Designing a nanobody against a uracil-DNA glycosylase-like protein

The target is a uracil-DNA glycosylase-like domain-containing protein: MMKDLNLSNSLFKGYNDKHGLMICGYEWGWSKADEAAYVAGEYKLPENKIDHTFANKSLYFGEQAKKWRYDNTIKNWFEMWGHPLDENGLGGAFEKSLVQTNWAATQGNTIDNPDKFTQPEHIDNFLYHIEKLRPKVILFMGSRLADFLNNQNVLPRFEQLVGKQTKPLETVQKEFDGTRFNVKFQSFEDCEVVCFPHPSASRGLSYDYIALFAPEMNRILSDFKTTRGFK

The starting nanobody, numbered sequentially along its chain: QVQLVESGGGLVQAGGSLRLSCAASGFTISGANAWWYRQAPGKEREWVAAIYGGGGGTWYADSVKGRFTISRDNAKNTVYLQMNSLKPEDTAVYYCNVGVYVDDEREEQYWGQGTQVTVSA

Folding the sequences together gives this model.
Amino acid sequence: MMKDLNLSNSLFKGYNDKHGLMICGYEWGWSKADEAAYVAGEYKLPENKIDHTFANKSLYFGEQAKKWRYDNTIKNWFEMWGHPLDENGLGGAFEKSLVQTNWAATQGNTIDNPDKFTQPEHIDNFLYHIEKLRPKVILFMGSRLADFLNNQNVLPRFEQLVGKQTKPLETVQKEFDGTRFNVKFQSFEDCEVVCFPHPSASRGLSYDYIALFAPEMNRILSDFKTTRGFK
Amino acid sequence: QVQLVESGGGLVQAGGSLRLSCAASGFTISGANAWWYRQAPGKEREWVAAIYGGGGGTWYADSVKGRFTISRDNAKNTVYLQMNSLKPEDTAVYYCNVGVYVDDEREEQYWGQGTQVTVSA
């Protein structure tokens, strides 16, 4: 049997089931472990799955989802880039165009052995999601994910799915008085890739630093909206 | 002490060749991404070539594609740029850049001091 998709929000036909904006971390973390415990029945969830967006997971997971640091950090980043996510109901086309997954289907909260993510099973999991969802934009949430993408056992297969690399991996570090991090950019014929430090595990990462990348992110997100026909 | 030192630059006639070296000390380049950049007088720094640490390949700016080759020797902890069929417009200071993780999510970018390449007509 084919693998199932491992998604943190609902699929919306015509929005994120193809050509959406993919948010992709390493693997299910501690907040994702709490989410899995909810789904596994330690907490009472609705019997019928309720559609929910990345921006408003409380529609299915309840009010505790509004406290998830990883999600809130990313939503704040979108606001700082000039593309706020509507948190009311299911929002609009832009919110429905987001799809969240991870590189690996496993669970963990540290990068103890980064080599694990280039093991065949994890590579296959990531590429299966690319094959099925064909994202137009990938936002990696973890500095090493762009390195994994450019591994010899990944990059050729990724290019078979989204086209050849048109702009190679570029590492950008902006002047800042606090702790600086790299934000990485890479372009393919059918996909734009941006790689950020992990939103909640990057010690010293500040909103002020991420806001410095608003020009780049506004261009990418505006181009995405134009390509998808969103207003 | 972490250091990148470029060498191998110099004066060469158009059509000639040079091999630049970027020797790393204080850290290991195995598994690291590496880049060559260049900057001509009065111009912005431009990317020339990249080699990905995970073996994903080598990549080149259109202006040097087919003429330049980036490579690495992990045993010597060194990145190379072989430059063939040199043209006067290749005249620049060439810089090596390597990314090295200093914790789980923070990657430092190390730069060399640069090596001058001058291509005479």

All structures and binding outcomes here are a model's predictions, and none has been measured in an assay.

Step 1. The starting nanobody serves as the baseline, and the mutations D104E and Q109R go into its CDR3 loop. The backbone of D104 hydrogen-bonds to target R144, while binder Q109 rests against target T171 and N182 and hydrogen-bonds to the latter. The predicted effect on affinity is detrimental, so the baseline stays. E104 keeps the backbone bond and reaches target I111, whereas R109 bonds to target T171 and lets go of N182. That loss is a plausible cause, although the mutations are not tested separately.

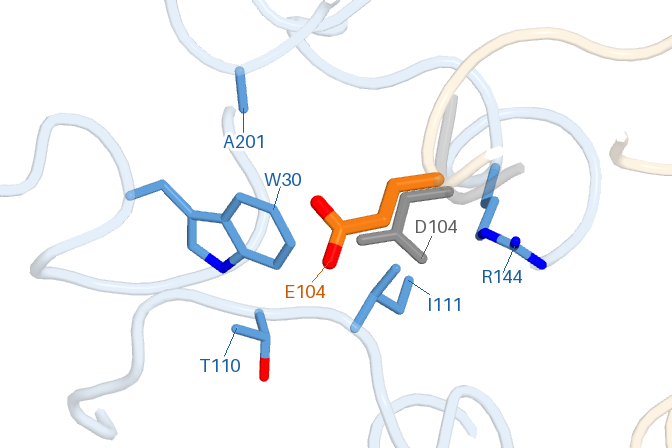
D104E near target I111 and R144, with the old side chain in gray, the new one in orange and target residues in blue. Dashes in these pictures mark polar contacts in a single prediction; the discussion ignores those that don't recur across predictions.

Step 2. G54Y in CDR2 is paired with E105T in CDR3. G54 shares a backbone hydrogen bond with target Q152, and E105 nestles among target Y26, G142, H198 and S202, bonding to Y26, S143 and the H198 backbone. In the model, this variant looks like a far worse binder than the baseline, and it is dropped. No reliable bound structure emerges. Threonine probably cannot replace the glutamate's polar network, but the bulky tyrosine may also contribute.

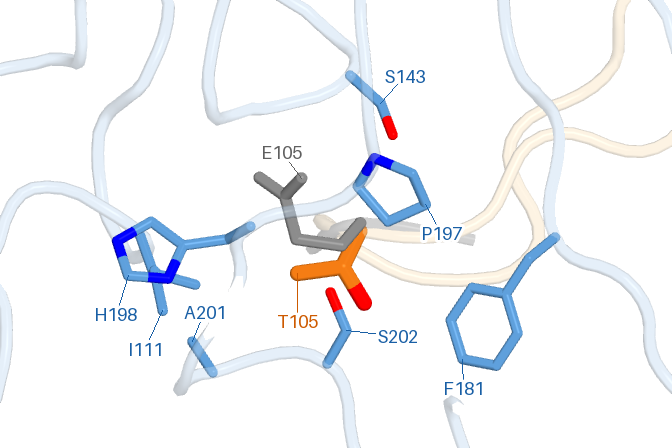
E105T, shown with target S143, H198 and S202.

Step 3. G57N adds a side chain to a CDR2 position that has no consistent contact with the target. The computed binding outlook is negative, and the baseline is kept. N57 hydrogen-bonds to the backbone of target N150. Elsewhere, binder R106 gains contact with target T179, and binder Q109 stops packing against target N182. These contacts do not clearly explain the result, and a new hydrogen bond evidently does not guarantee a gain.

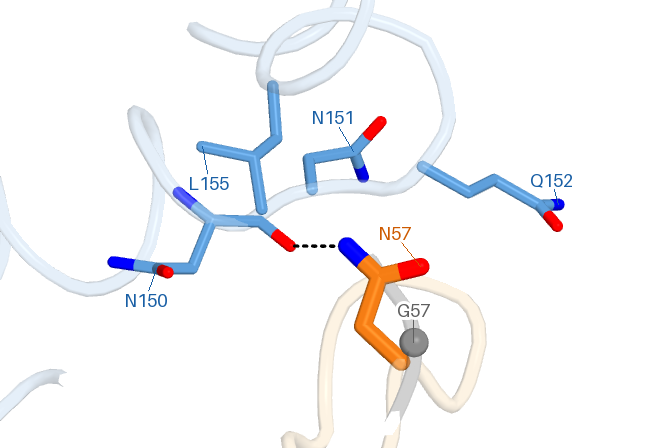
G57N beside target N150, N151, Q152 and L155.

Step 4. E105D shortens the CDR3 glutamate that bonds to target Y26, S143 and H198, while preserving its charge. The modelled effect is unfavorable for binding, so glutamate stays. D105 keeps those partners and adds a hydrogen bond to target S202, so no lost contact accounts for the decline. One possibility is that the loop must strain to bring a shorter side chain into the same site.

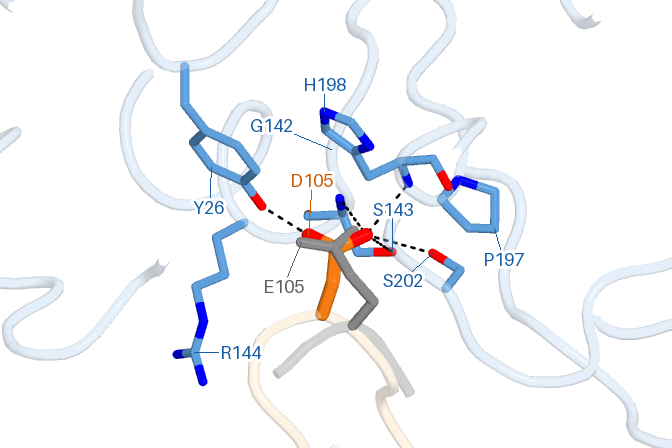
E105D among target Y26, G142, S143, H198 and S202.

Step 5. G54H puts an imidazole ring on the CDR2 glycine whose backbone bonds to target Q152. The variant behaves in the prediction as a binder roughly equivalent to the baseline, and it is not adopted. H54 only grazes target P114, D115 and N151, and the Q152 bond is gone. Binder W59 trades target Q165 and P168 for N150, Q152 and P156, so gains and losses may cancel.

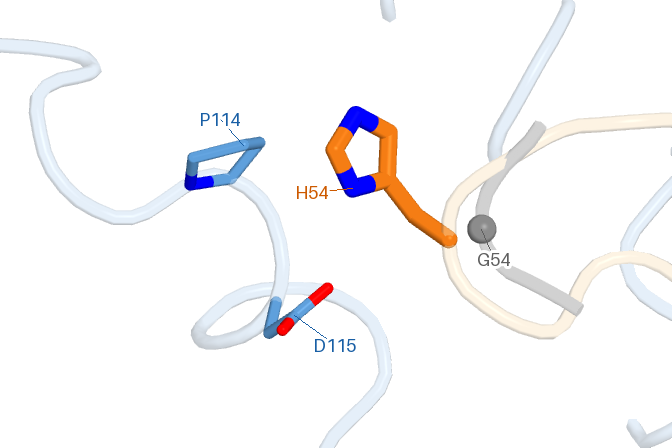
G54H near target P114 and D115, with the old binder laid onto the new pose.

Step 6. E107L replaces a CDR3 glutamate that forms a salt bridge with target K184, hydrogen-bonds to target N182 and lies near the like charge of target D147. Per the model, the mutation probably lowers affinity sharply, and it is discarded. Leucine retains a backbone bond to N182 and leans against it, but loses the salt bridge and the side-chain hydrogen bond. These polar interactions appear to be worth much more than any relief from charge repulsion.

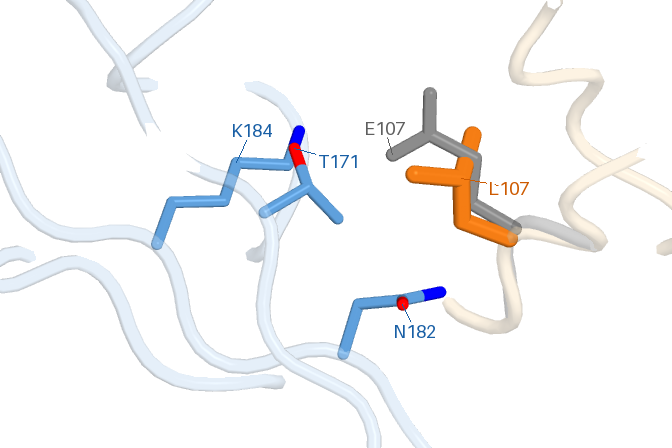
E107L with target T171, N182 and K184.

Step 7. Y52V and D104Q come together. In CDR2, Y52 lies against target N150, L155 and L169 and hydrogen-bonds to Q165 and the L169 backbone, while binder D104 holds target R144 through its main chain. The expected effect on affinity is detrimental, and neither mutation is kept. V52 still touches N150 and L169 but loses L155 and the hydrogen bonds. Q104 keeps its backbone bond and adds contact with target I111, which makes the missing tyrosine the likelier cause.

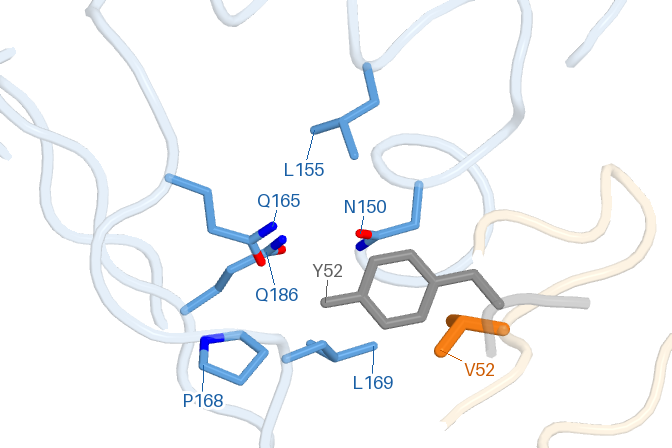
Y52V facing target N150, L155, Q165 and L169.

Step 8. G55N changes a CDR2 glycine that just brushes target N150 and Q152, and Q109Y changes the CDR3 glutamine that hydrogen-bonds to target N182. As modelled, the variant looks like a much poorer binder than the baseline, which stands. N55 gains a backbone bond with Q152. Y109 lies against target T171 and N182 but bonds only to T171. As in step 1, losing the N182 bond may matter, though the glycine replacement could share the blame.

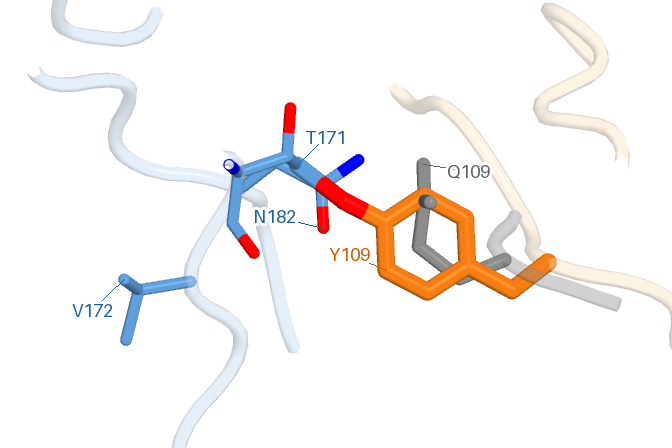
Q109Y alongside target T171, V172 and N182.

Step 9. G55Y and G56S alter neighboring CDR2 glycines, the first in light contact with target N150 and Q152 and the second bonded backbone to backbone with N150. The predicted binding outlook is strongly negative, so both glycines remain. Y55 settles against target T118 and N151, while S56 has no lasting contact. Glycine permits backbone angles that other residues resist, and this turn may need that freedom.

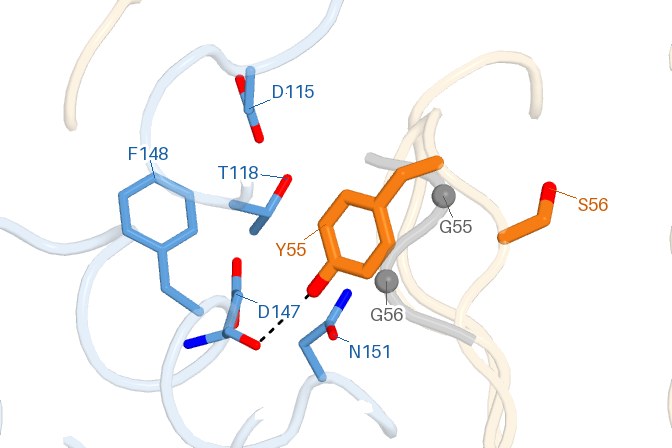
G55Y and G56S near target T118 and N151, with the old binder superimposed on the new pose.

Step 10. Y52N removes the CDR2 ring that sits against target N150, L155 and L169, and Q109E turns the amide bonded to target N182 into an acid. The computed effect is highly unfavorable for binding, and the pair is rejected. The model cannot place this binder with confidence, so its contacts are unknown. Chemically, asparagine offers much less packing surface than tyrosine, and a glutamate side chain cannot donate a hydrogen bond as glutamine can. Either change could contribute.

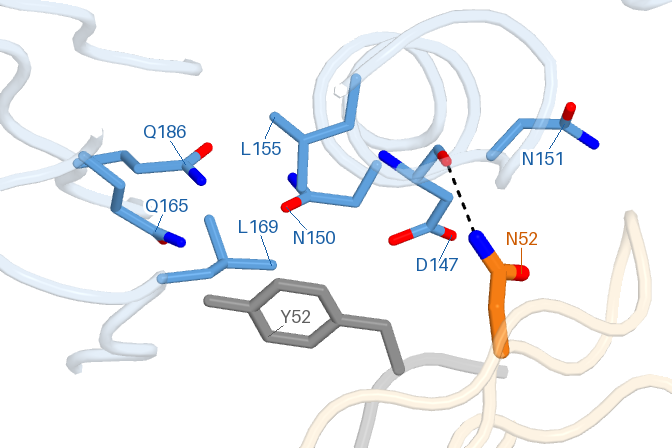
Y52N, shown with target N150, L155, Q165 and L169.

Step 11. G55H and G56Q return to the CDR2 glycines, where G55 skims target N150 and Q152 and G56 bonds to the N150 backbone. In the model the variant behaves as a compromised binder, and the baseline is unchanged. H55 hydrogen-bonds to target T118, but Q56 finds no stable partner, and binder W59 leaves target Q165 and P168 for the N150 backbone. Together with step 9, this suggests that reaching T118 does not repay the cost of replacing both glycines.

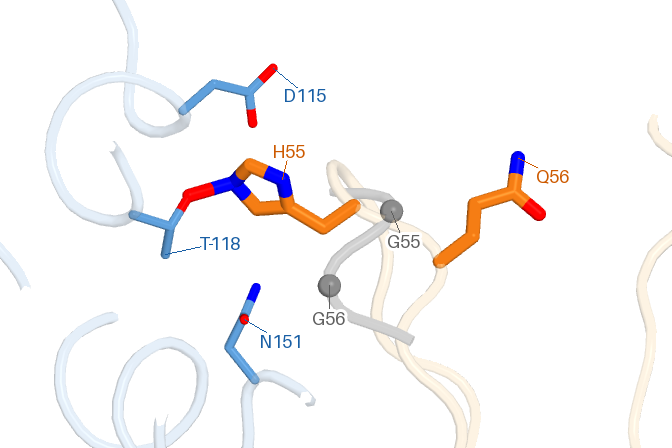
G55H and G56Q near target D115, T118 and N151, with the old binder overlaid on the new pose.

Step 12. Y101D and D104Y both fall in CDR3. Y101 lies across target S143, R144 and D147 and hydrogen-bonds to D147, K184 and the S143 backbone, while binder D104 has its backbone bond to R144. According to the model, the pair probably lowers affinity greatly, and it is set aside. No trustworthy arrangement of the complex is found. Replacing an aromatic ring with a negative charge beside target D147 is a likely problem, but its effect cannot be separated from that of D104Y.

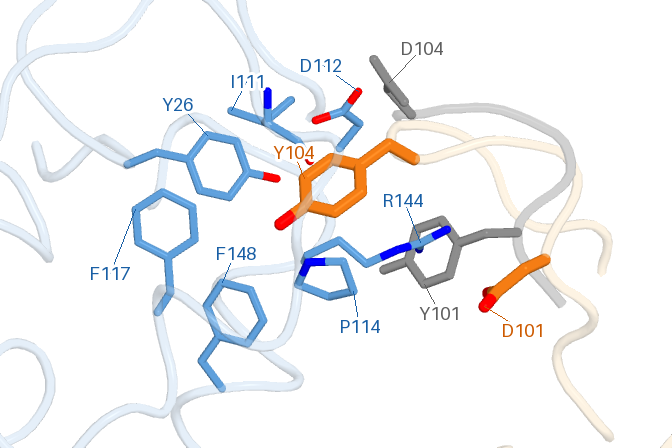
Y101D and D104Y with target I111, F117, R144 and F148.

Step 13. Y52T and G55N change the CDR2 tyrosine bonded to target Q165 and L169 and the glycine that lightly touches target N150 and Q152. The effect on predicted affinity is detrimental, and the baseline holds. The binder shifts on the target, with T52 making only glancing contact with target D147, N150 and N151, and N55 bonding to target T118. Binder W59 again leaves target Q165 and P168. The large ring at position 52 may be what keeps CDR2 in register.

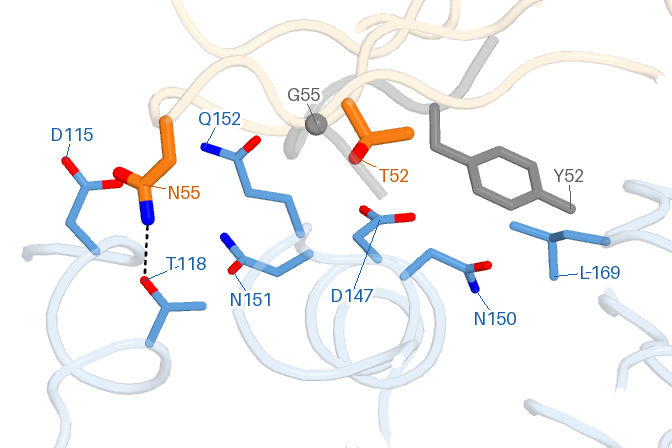
Y52T and G55N near target T118, D147, N150 and N151.

Step 14. Y52K and G54R bring positive charges into CDR2, replacing the ring that rests on target N150, L155 and L169 and the glycine bonded to target Q152. The modelled variant looks like a far weaker binder than the baseline and is not kept. Its placement is too uncertain to read contacts from. Losing the tyrosine fits the earlier results at position 52, although each of those variants also carries a second mutation.

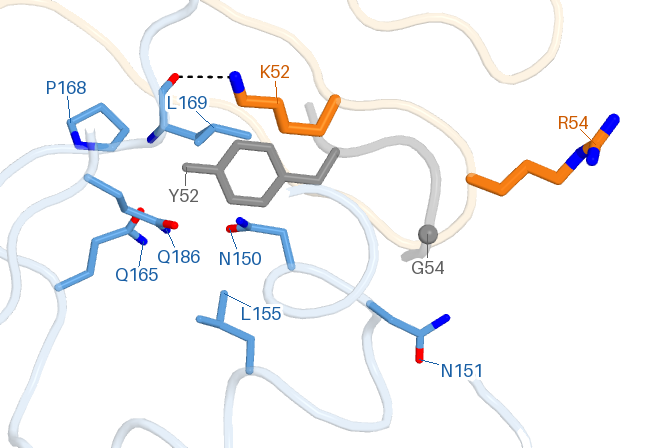
Y52K and G54R with target N150, L155, Q165 and L169.

Step 15. D104R reverses the charge of the CDR3 residue whose backbone bonds to target R144, and Q109N shortens the amide that touches target T171 and N182. The computed binding outlook is positive, and this variant becomes the baseline. R104 keeps the backbone bond and lies along target T110 and I111. Binder N109 gives up the glutamine's packing but preserves the hydrogen bond to N182, which arginine and tyrosine lose. The gain may come from added packing at 104, a better-fitting amide at 109, or both.

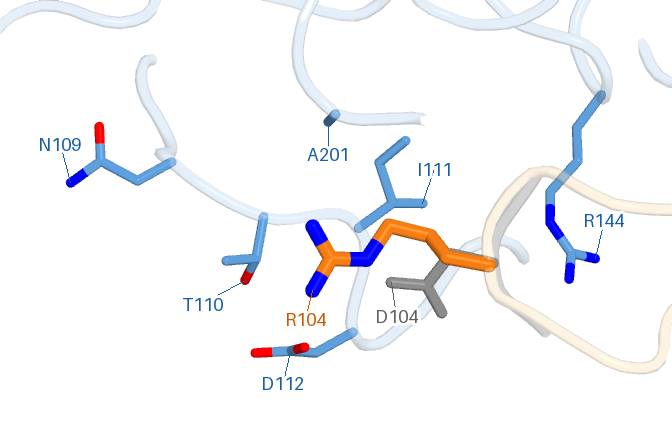
D104R beside target T110, I111 and R144.

Step 16. On this baseline, G54D places an acid at the CDR2 position that bonds to the backbone of target Q152. The predicted effect is favorable for binding, and the mutation is carried forward. D54 itself makes no persistent contact. Around it, binder G55 takes over the bond to Q152, and binder G56 loses its bond to target N150. Binder W35 and W47 gain packing against target L169 and E170, respectively. The benefit therefore seems indirect, perhaps arising from the way the loop settles.

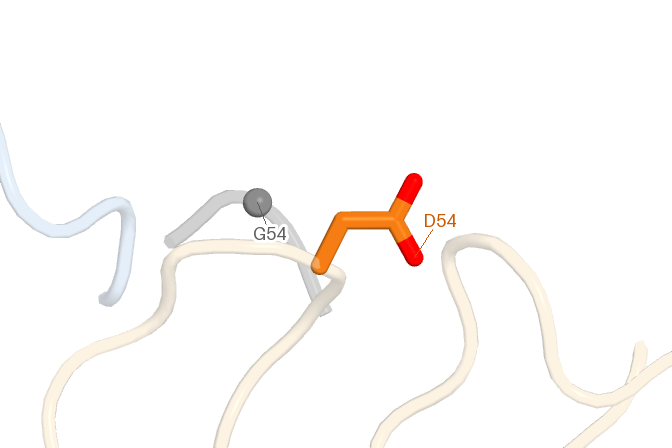
G54D with the old binder laid onto the new pose and no target residue close enough to be drawn.

Step 17. G57N is combined with R104E. In the current baseline, G57 shares a backbone bond with target N150, and R104 touches target I111 while its backbone bonds to target R144. Per the model, the pair probably boosts affinity, and both mutations are kept. N57 bonds to the backbones of target N150 and N151 and rests on L155, and binder D54 now bonds to N151 and the Q152 backbone. Binder G55 and T58 lose their backbone bonds to the target. E104 keeps the arginine's contacts, which hints that the gain lies in CDR2, though nothing isolates it. Since G57N alone is unfavorable in step 3, its value may depend on having D54 nearby.

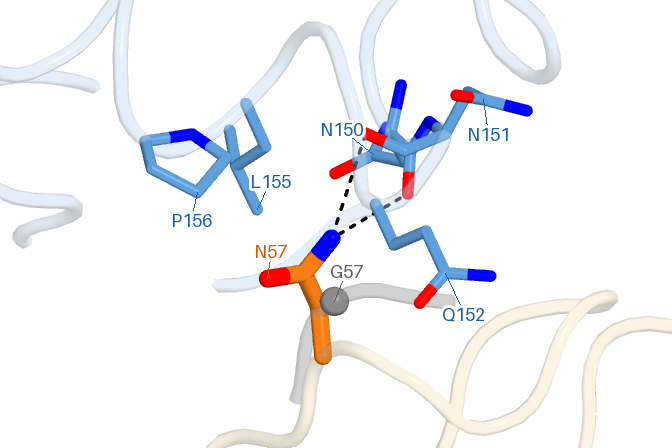
G57N among target N150, N151, Q152, L155 and P156.

The best design is the product of step 17, carrying G54D, G57N, D104E and Q109N relative to the start. It is predicted to bind far better than the starting nanobody, and its interface is modelled with confidence.

Its sequence: QVQLVESGGGLVQAGGSLRLSCAASGFTISGANAWWYRQAPGKEREWVAAIYGDGGNTWYADSVKGRFTISRDNAKNTVYLQMNSLKPEDTAVYYCNVGVYVDEEREENYWGQGTQVTVSA

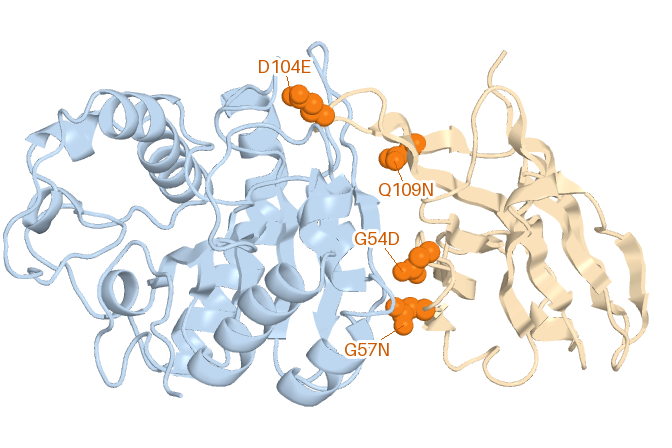
The whole final complex, with the target in pale blue, the binder in pale orange and the side chains that differ from the start as orange spheres.

In CDR3, the predictions favor polar side chains of particular length and charge. Binder E105 fits the site formed by target Y26, S143 and H198, where even aspartate does worse, and binder E107 pairs with target K184, where leucine does far worse. Paired mutations give less direct support for tyrosine at 101, against target R144 and D147, and for a small amide at 109 that bonds to target N182. Position 104 holds target R144 through its backbone, and long side chains of either charge reach target I111 in improved designs.

In CDR2, the predictions favor tyrosine at 52 against target L155 and L169, glycines at 55 and 56, and D54 together with N57 to bond along target N150 to Q152. Binder W35, W47 and W59 cover the target surface around P168 and L169, though no step tests them. The changes to avoid, on this evidence, are replacing the tyrosines at 52 and 101, altering the glutamates at 105 and 107, adding side chains at 55 and 56, and putting a bulky or charged residue at 109.